Antibody Fv variants against a Frankiaceae ricin B lectin domain-containing protein

The target is a ricin B lectin domain-containing protein from Frankiaceae, possibly a single domain of it: MGNNVVDGIYRISIDGEQLLTNTGNGPTVLLPENGRGQEWEIQNTGNGTYTIRNAASPEFLGFEGEPDTFEPVRPRPEPREWRIEEGPRPGTFNIAVVENNQLTLGLHPALIYPPLIALSPIFREDRGWNLQPVN

The starting Fv, with its heavy chain (HC) and light chain (LC) each numbered sequentially: VH: EVQLVQSGAEVKKPGASVKVSCKASGYTSTDLYAHWVRQAPGQGLEWIGGINLEIGYPVYRRKFQGRVTMTADTSTSTVYMELSSLRSEDTAVYYCARELYDPLRMVWGQGTLVTVSS VL: DVQVTQSPSSLSASVGDRVTITCRSSQSLSDNDEYNQLSWYLHKPGKAPQLLIYEASNRASGVPDRFSGSGSGTDFTLTISSLQPEDFATYYCMQELSLPRTFGQGTKVEIK

Predicted starting complex, target first:
């Protein structure tokens, strides 16, 4: 089935090269592989949703407050459930807000480096997240 | 081997608008941002703004807010900057730059001279 | 806005000289000591700016070994170990931590 992600540790990337990264301070960003904060434990909740925790930290992928357009995605101490849905290209995924699947992980509009990750209403038909198992 | 080619020099009168284009060649889809930077005669480099190419969303330096529009046409790999209500102090060379996902590759165009004179 | 200030504003040097240019930021450009969001550029009249150094100390592709960058936090240095004829140009630092992106005023390196 297209939404059966096996529990495990993953690298989560755009195009296999720009990795979802927890830098330890502030919002989640995209960076090339650098071996730090780029492995994520994905666990099925049993309800058709998932939690996503940084493997090197007790914190979960989440956000502050209400899910809203371009709200920064950041590490949170409490678990947050996500929908992991079939992406626009075979083998890719959308990682969506449970209560509104029109908001997915995407880029924040700010023109800073590293690029910030935010809840985005913008879908690209030529993009999706790769989930690459680690061991 | 990636090149950015900008449109040619422009001479404008005060109050007019100018639209500068910047086309990428020899390269495909790793672009993250496009930026516009200018240099007035005898001055340093000044960032004007840019556009997030992933989402088509522009961000402008406050002093240009309301006079500048930045757009992208991904089908032609071209970005544009339009500056309106031109003044003599807008005389400058205008550069586009493409910031790639890998910051090792920040690529700049050759510059476009815009002269504003009565 | 984050301000960056270069020193000196100009200098005269001969081929073979060691040249040092400094850039000071009004606030720290480090995110966690490994992300010093400062770049160095070379610019000649009529040419596009050329990236030399990114993240304070990493040479961009194709940049000769004589160019090196160092520093962290608020104080950064570009060093040219042995000046060559093609190195006479104006050099700029640029901070990339926040918007607006801001440049130093430039350092013109002139032949003596």
């Amino acid at each position: 089935m297209g939404n059966n992600v096996v529990d495990g540790i993953y690298r989560i990337s755009i195009d296999g090269e720009q990795l979802l990264t927890n830098t330890g301070n502030g919002p989640t960003v995209l960076l090339p592989e650098n071996g730090r904060g780029q492995e994520w434990e994905i666990q099925n909740t049993g309800n058709g949703t998932y939690t996503i925790r940084n493997a090197a930290s007790p914190e979960f992928l989440g956000f502050e407050g209400e899910p809203d357009t371009f709200e920064p995605v950041r590490p949170r101490p409490e678990p947050r459930e996500w929908r992991i849905e079939e992406g626009p290209r075979p083998g890719t995924f959308n990682i969506a807000v449970v209560e509104n699947n029109q908001l997915t992980l995407g880029l924040h509009p700010a023109l800073i480096y590293p690029p910030l990750i935010a809840l985005s209403p913008i879908f690209r038909e030529d993009r999706g997240w790769n989930l690459q198992p680690v061991n | 081997e990636v090149q950015l080619v900008q449109s040619g020099a422009e001479v404008k009168k005060p109050g007019a608008s100018v639209k500068v284009s910047c086309k990428a060649s020899g390269y495909t889809s790793t672009d993250l941002y496009a930026h516009w930077v200018r240099q007035a005669p005898g001055q340093g480099l000044e960032w004007i703004g840019g556009i997030n190419l992933e989402i088509g969303y522009p961000v402008y330096r406050r002093k240009f807010q309301g006079r500048v529009t930045m757009t992208a046409d991904t089908s032609t790999s071209t970005v544009y900057m339009e500056l309106s209500s031109l003044r003599s102090e807008d005389t400058a060379v205008y550069y586009c730059a493409r910031e790639l996902y890998d910051p090792l590759r920040m690529v700049w165009g050759q510059g476009t001279l815009v002269t504003v004179s009565s | 806005d984050v301000q960056v200030t270069q020193s000196p504003s100009s200098l005269s040097a001969s081929v073979g000289d060691r040249v040092t240019i400094t850039c000071r930021s009004s606030q720290s450009l480090s995110d966690n000591d490994e992300y010093n969001q400062l770049s160095w550029y070379l610019h000649k009249p009529g040419k596009a700016p050329q990236l030399l150094i990114y993240e304070a100390s990493n040479r961009a592709s194709g940049v000769p070994d004589r160019f090196s960058g160092s520093g962290s936090g608020t104080d950064f240095t570009l060093t040219i170990s042995s000046l060559q004829p093609e190195d006479f140009a104006t050099y700029y630092c640029m901070q990339e931590l926040s918007l607006p992106r801001t440049f130093g005023q430039g350092t013109k390196v002139e032949i003596k």

All structures and effects on binding described here come from computation, and none has been measured experimentally.

Round 1 combines HC L32I, V59Y and E99I, and predicted affinity is far lower than for the starting design, our initial baseline. In that design HC L32 rests against target P115, HC V59 meets target L111, and HC E99 grazes target Y113. The variant cannot be placed reliably on the target, so its contacts are unknown and the loss cannot be assigned to any one change.

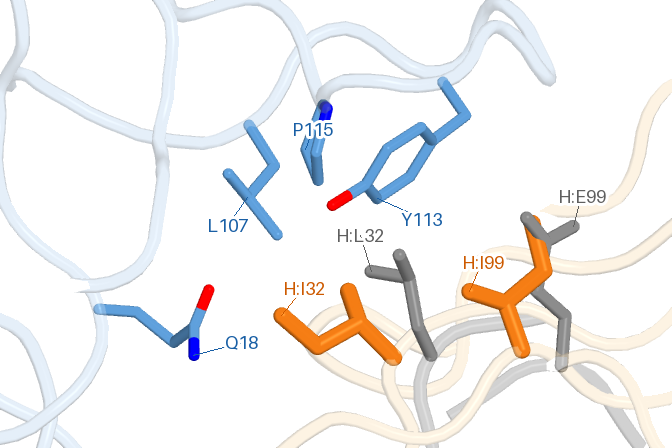
HC L32I and E99I near target Q18, L107, Y113 and P115, with old side chains in gray, new ones in orange and target residues in blue. Only one of the repeated predictions is pictured each time, with dashes for its possible hydrogen bonds; the discussion ignores those that don't recur across predictions.

Round 2 tries HC Y33I, E54Y and I55M, and this variant is predicted to bind far more weakly. In the baseline, HC Y33 hydrogen-bonds to the backbone of target A110 and I112, HC E54 forms salt bridges with target R124 and R127, and HC I55 nestles against target F70, P109 and I122. The new binding geometry is uncertain, but isoleucine has no hydroxyl and tyrosine no charge, so lost polar interactions are a plausible part of the cost.

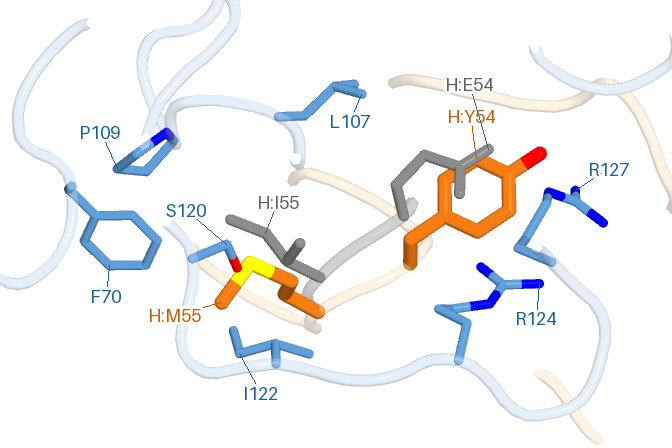
HC E54Y and I55M, laid onto the baseline pose, with target F70, L107, P109, I122, R124 and R127.

In round 3, HC V59L alone is expected to reduce affinity sharply. This CDR-H2 valine touches target L111, and the leucine variant has no dependable placement. Both side chains are hydrophobic, so I suspect a limit on size or shape, which would also fit the tyrosine tried here in round 1.

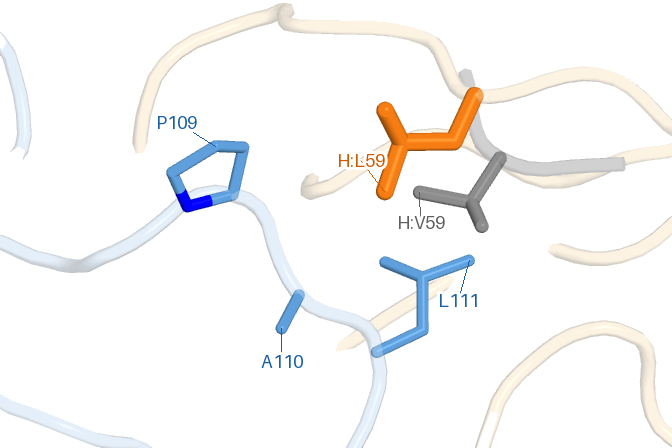
HC V59L beside target P109, A110 and L111.

Round 4 makes LC N32D in CDR-L1, giving what is expected to be a much weaker binder. The asparagine only brushes target T23, and the aspartate's contacts cannot be established. A negative charge may be unwelcome in this already acidic antibody loop, but so slight a contact does not explain the size of the loss.

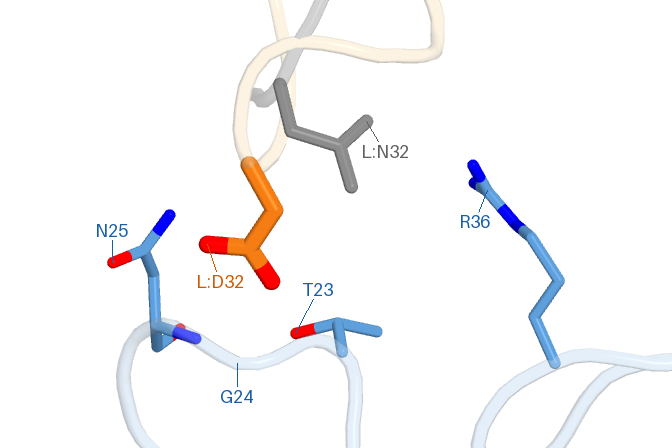
LC N32D, superimposed on the baseline pose, near target T23, G24, N25 and R36.

With HC Y101S in round 5, predicted affinity is far lower. The CDR-H3 tyrosine lies against target Q18, while the serine variant yields no trustworthy arrangement. Serine is probably too small to replace the broad surface of the ring.

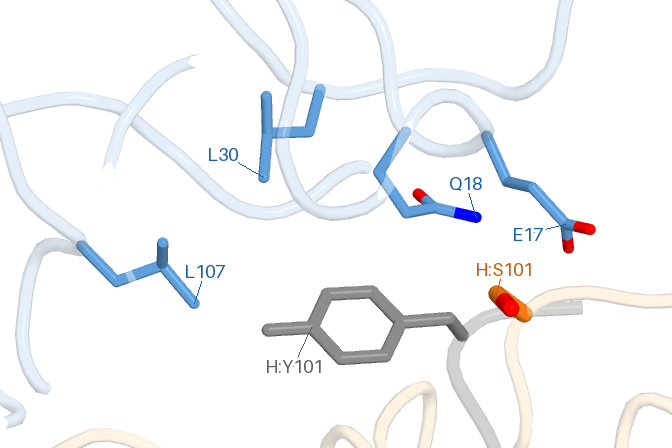
HC Y101S with target E17, Q18, L30 and L107.

Round 6 tests HC E54L, which is predicted to bind more weakly, so the starting design remains the baseline. This CDR-H2 glutamate contacts target L107 as well as pairing with target R124 and R127. Leucine's position is uncertain. It could in principle supply the nonpolar contact but cannot form either salt bridge, which suggests that the charge matters.

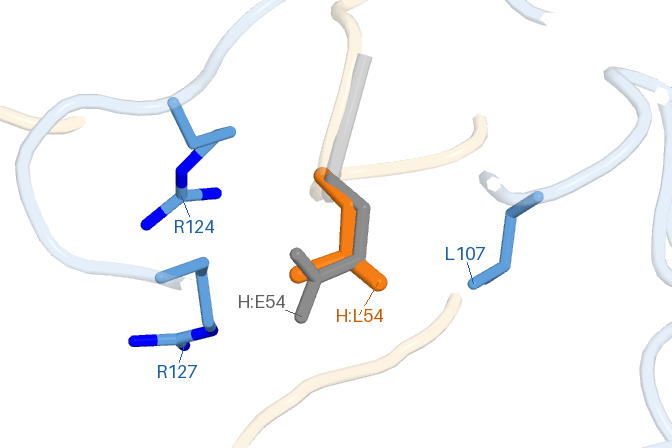
HC E54L, overlaid on the baseline pose, with target L107, R124 and R127.

Round 7 introduces LC D31F, a change expected to enhance affinity. The CDR-L1 aspartate has no consistent partner on the target, whereas phenylalanine settles against target T23, V29 and P114. Covering this largely nonpolar patch with a ring is the likely benefit. Two contacts with target Y113 also appear: LC Q37 leans against it, and LC E96 makes a backbone-to-backbone hydrogen bond. This variant becomes the baseline.

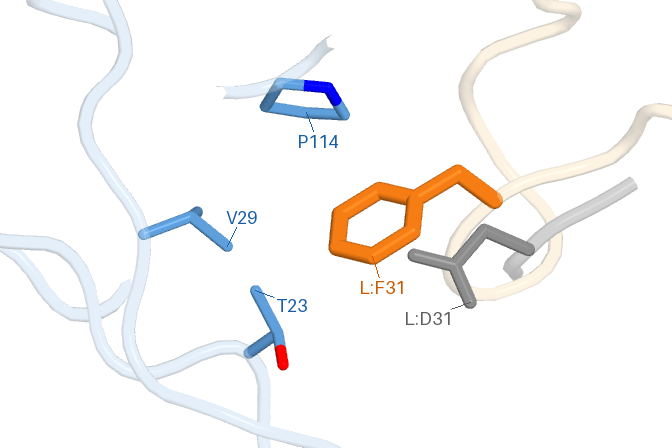
LC D31F with target T23, V29 and P114.

In round 8, HC P103R leaves predicted affinity essentially unchanged. Neither proline nor arginine engages the target consistently from this CDR-H3 position, which fits the neutral result. The baseline keeps its proline.

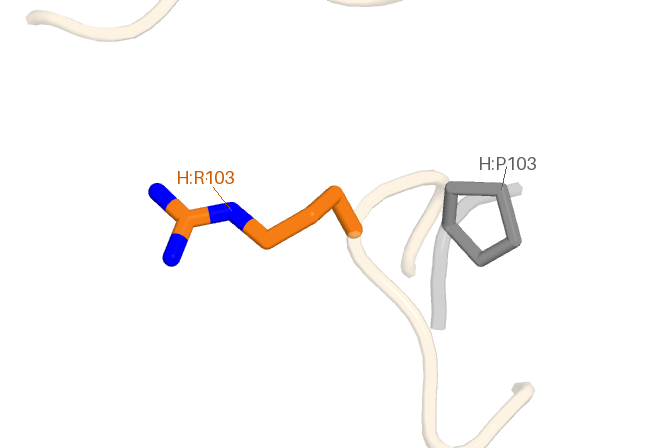
HC P103R, with no target residue close enough to be drawn.

Round 9 combines HC P103R with HC L100G and LC E96S, and the variant is predicted to bind more tightly. HC R103 now reaches target Y113. HC G100 lightly touches the same tyrosine, where the leucine had no persistent contact, and neighbouring HC Y101 gains a backbone hydrogen bond to it. In CDR-L3, LC S96 keeps the main-chain bond to target Y113 that the glutamate made.

Glycine may let CDR-H3 adjust around that tyrosine. The arginine was not enough alone, but beyond that the contributions cannot be separated. All three changes enter the baseline.

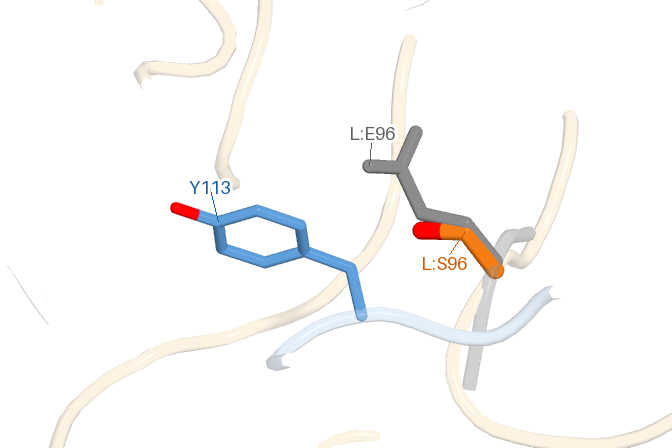
LC E96S beside target Y113.

Round 10 makes LC R101W, and predicted affinity is much lower. The CDR-L3 arginine hydrogen-bonds to the backbone of target L111, while tryptophan finds no lasting contact. LC F31 also loses target V29, and LC Q37 loses target Y113. HC H35 gains a contact with target L111 and HC R103 a backbone hydrogen bond to target Y113, evidently without compensating. The site seems to need a long, flexible hydrogen-bond donor.

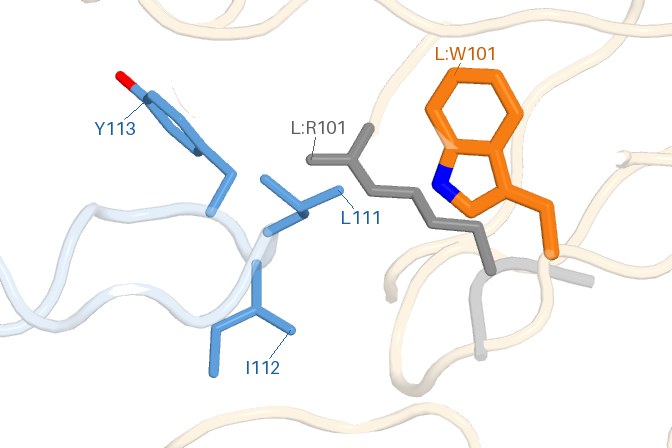
LC R101W near target L111, I112 and Y113.

Round 11 brings together HC L32Y, LC E34D and LC Y35V, and the result is expected to be a far weaker binder. In the baseline, HC L32 sits against target P115, LC E34 forms a salt bridge with target R36, and LC Y35 contacts target L31 while hydrogen-bonding to target N34. The modelled complex is too uncertain to show what replaces these. Crowding by tyrosine, the shorter reach of aspartate and valine's lack of a ring and hydroxyl are all possible causes.

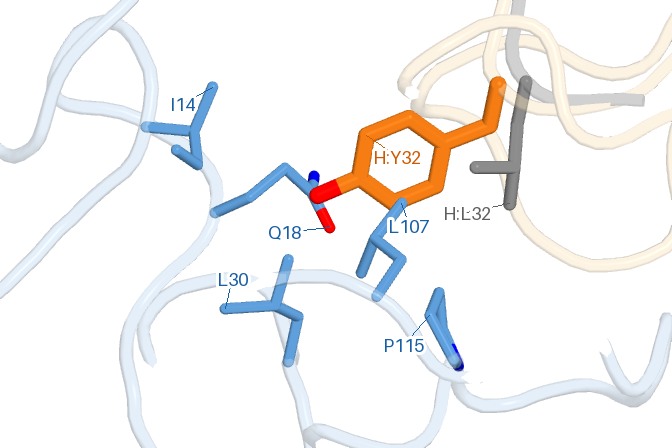
HC L32Y with target I14, Q18, L30, L107 and P115.

For HC N52L in round 12, predicted affinity is about the same. The CDR-H2 asparagine hydrogen-bonds to the backbone of target H108. With leucine the antibody adopts a different pose, in which the new side chain only skims target V29, I112 and P114. The tie therefore says little about whether that hydrogen bond is dispensable in the original pose, and the change is not kept.

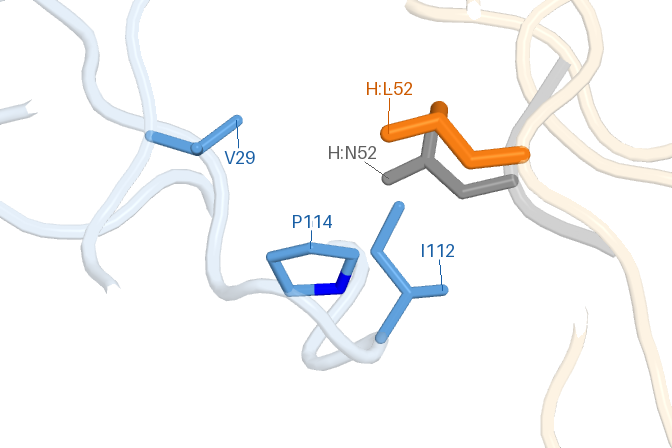
HC N52L, with the old binder laid onto the new pose, near target V29, I112 and P114.

Round 13 applies HC E54Y, LC Q37F and LC S96E, which together are expected to reduce affinity greatly. HC Y54 spreads over target I14, L107, R124 and R127 but gives up the salt bridge to target R127. LC F37 adds target P114 to the glutamine's contact with target Y113, and LC E96 keeps its backbone bond while also pressing against that tyrosine.

CDR-H3 contacts change too. HC R105 meets target Y113 in place of HC R103, and HC Y101 loses both its contact with target L30 and its backbone bond to target Y113. The added packing apparently does not repay these losses, though no single change can be blamed.

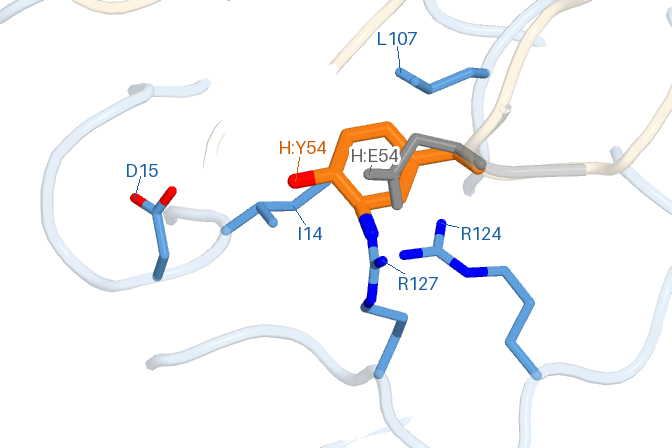
HC E54Y among target I14, D15, L107, R124 and R127.

In round 14, the LC R101S variant is predicted to bind far more weakly. Serine does not maintain the arginine's bond to the target L111 backbone, and the pose shifts. HC V59 parts from target P109, HC Y101 from target L30, and LC F31 from target T23. Since a small replacement and a bulky one both fare badly, the arginine's reach and hydrogen bond probably help hold the interface in register.

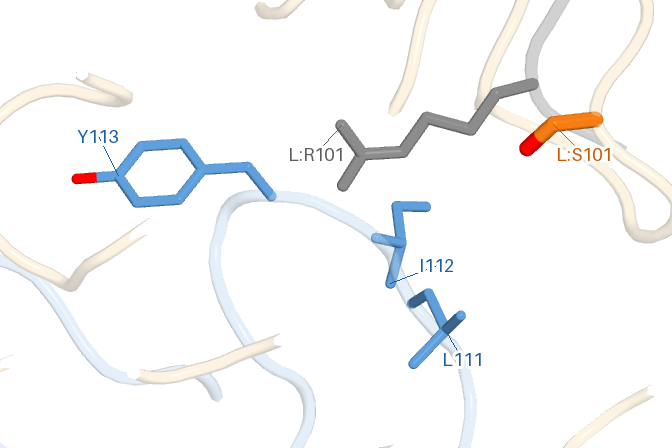
LC R101S near target L111, I112 and Y113.

Round 15 makes HC M106T in CDR-H3, and predicted affinity is higher, so the change is kept. Neither methionine nor threonine has a sustained contact with the target. Elsewhere, HC H35 picks up target L111 while HC Y101 loses its backbone bond to target Y113. An indirect effect on loop shape is possible, but the contacts do not clearly explain the gain.

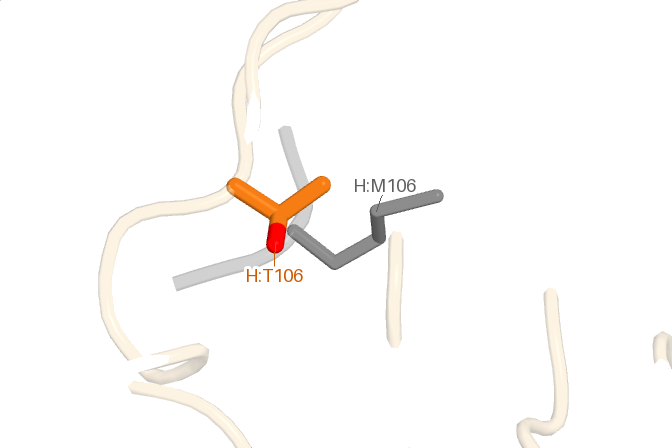
HC M106T, with no target residue near enough to be shown.

The best design overall is the round 15 variant, carrying HC L100G, P103R and M106T with LC D31F and E96S. It is predicted to bind far more tightly than the start, and its interface is modelled with confidence.

Its sequence is: VH: EVQLVQSGAEVKKPGASVKVSCKASGYTSTDLYAHWVRQAPGQGLEWIGGINLEIGYPVYRRKFQGRVTMTADTSTSTVYMELSSLRSEDTAVYYCAREGYDRLRTVWGQGTLVTVSS VL: DVQVTQSPSSLSASVGDRVTITCRSSQSLSFNDEYNQLSWYLHKPGKAPQLLIYEASNRASGVPDRFSGSGSGTDFTLTISSLQPEDFATYYCMQSLSLPRTFGQGTKVEIK

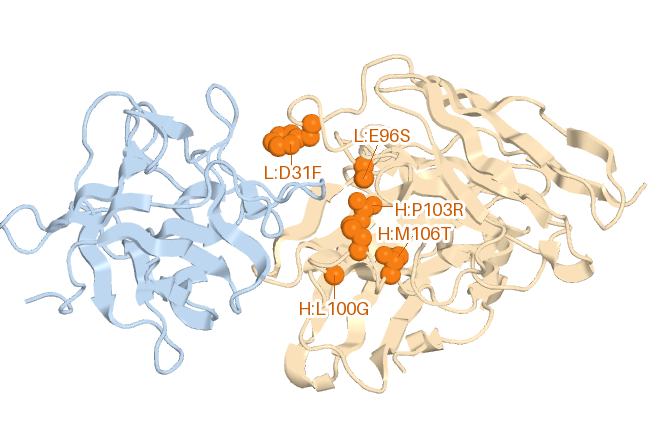
The whole final complex, with the target in pale blue, the binder in pale orange and side chains that differ from the start as orange spheres.

The predictions favor a binder that grips the target segment from L107 to P115 by both its backbone and its side chains. HC Y33, HC N52 and LC R101 supply hydrogen bonds to that backbone, with the strongest evidence for keeping the arginine. Nonpolar surfaces suit the rest: an aromatic ring at LC 31 against target V29 and P114, a compact valine at HC 59 against target P109 and L111, and HC I55 and Y57 against target F70 and P109. Around target Y113, the favored set is HC G100, HC R103 and LC S96, supported only as a group, while threonine at HC 106 appears to help indirectly.

Outside that segment, the predictions favor a large ring at HC 101 against target Q18 and a glutamate at HC 54 facing target R127. LC E34 and Y35 engage target R36 and N34, though neither is tested alone. They argue against enlarging HC 59, shrinking HC 101, putting an acid at LC 32, replacing LC R101, or trading the HC E54 salt bridge for extra packing.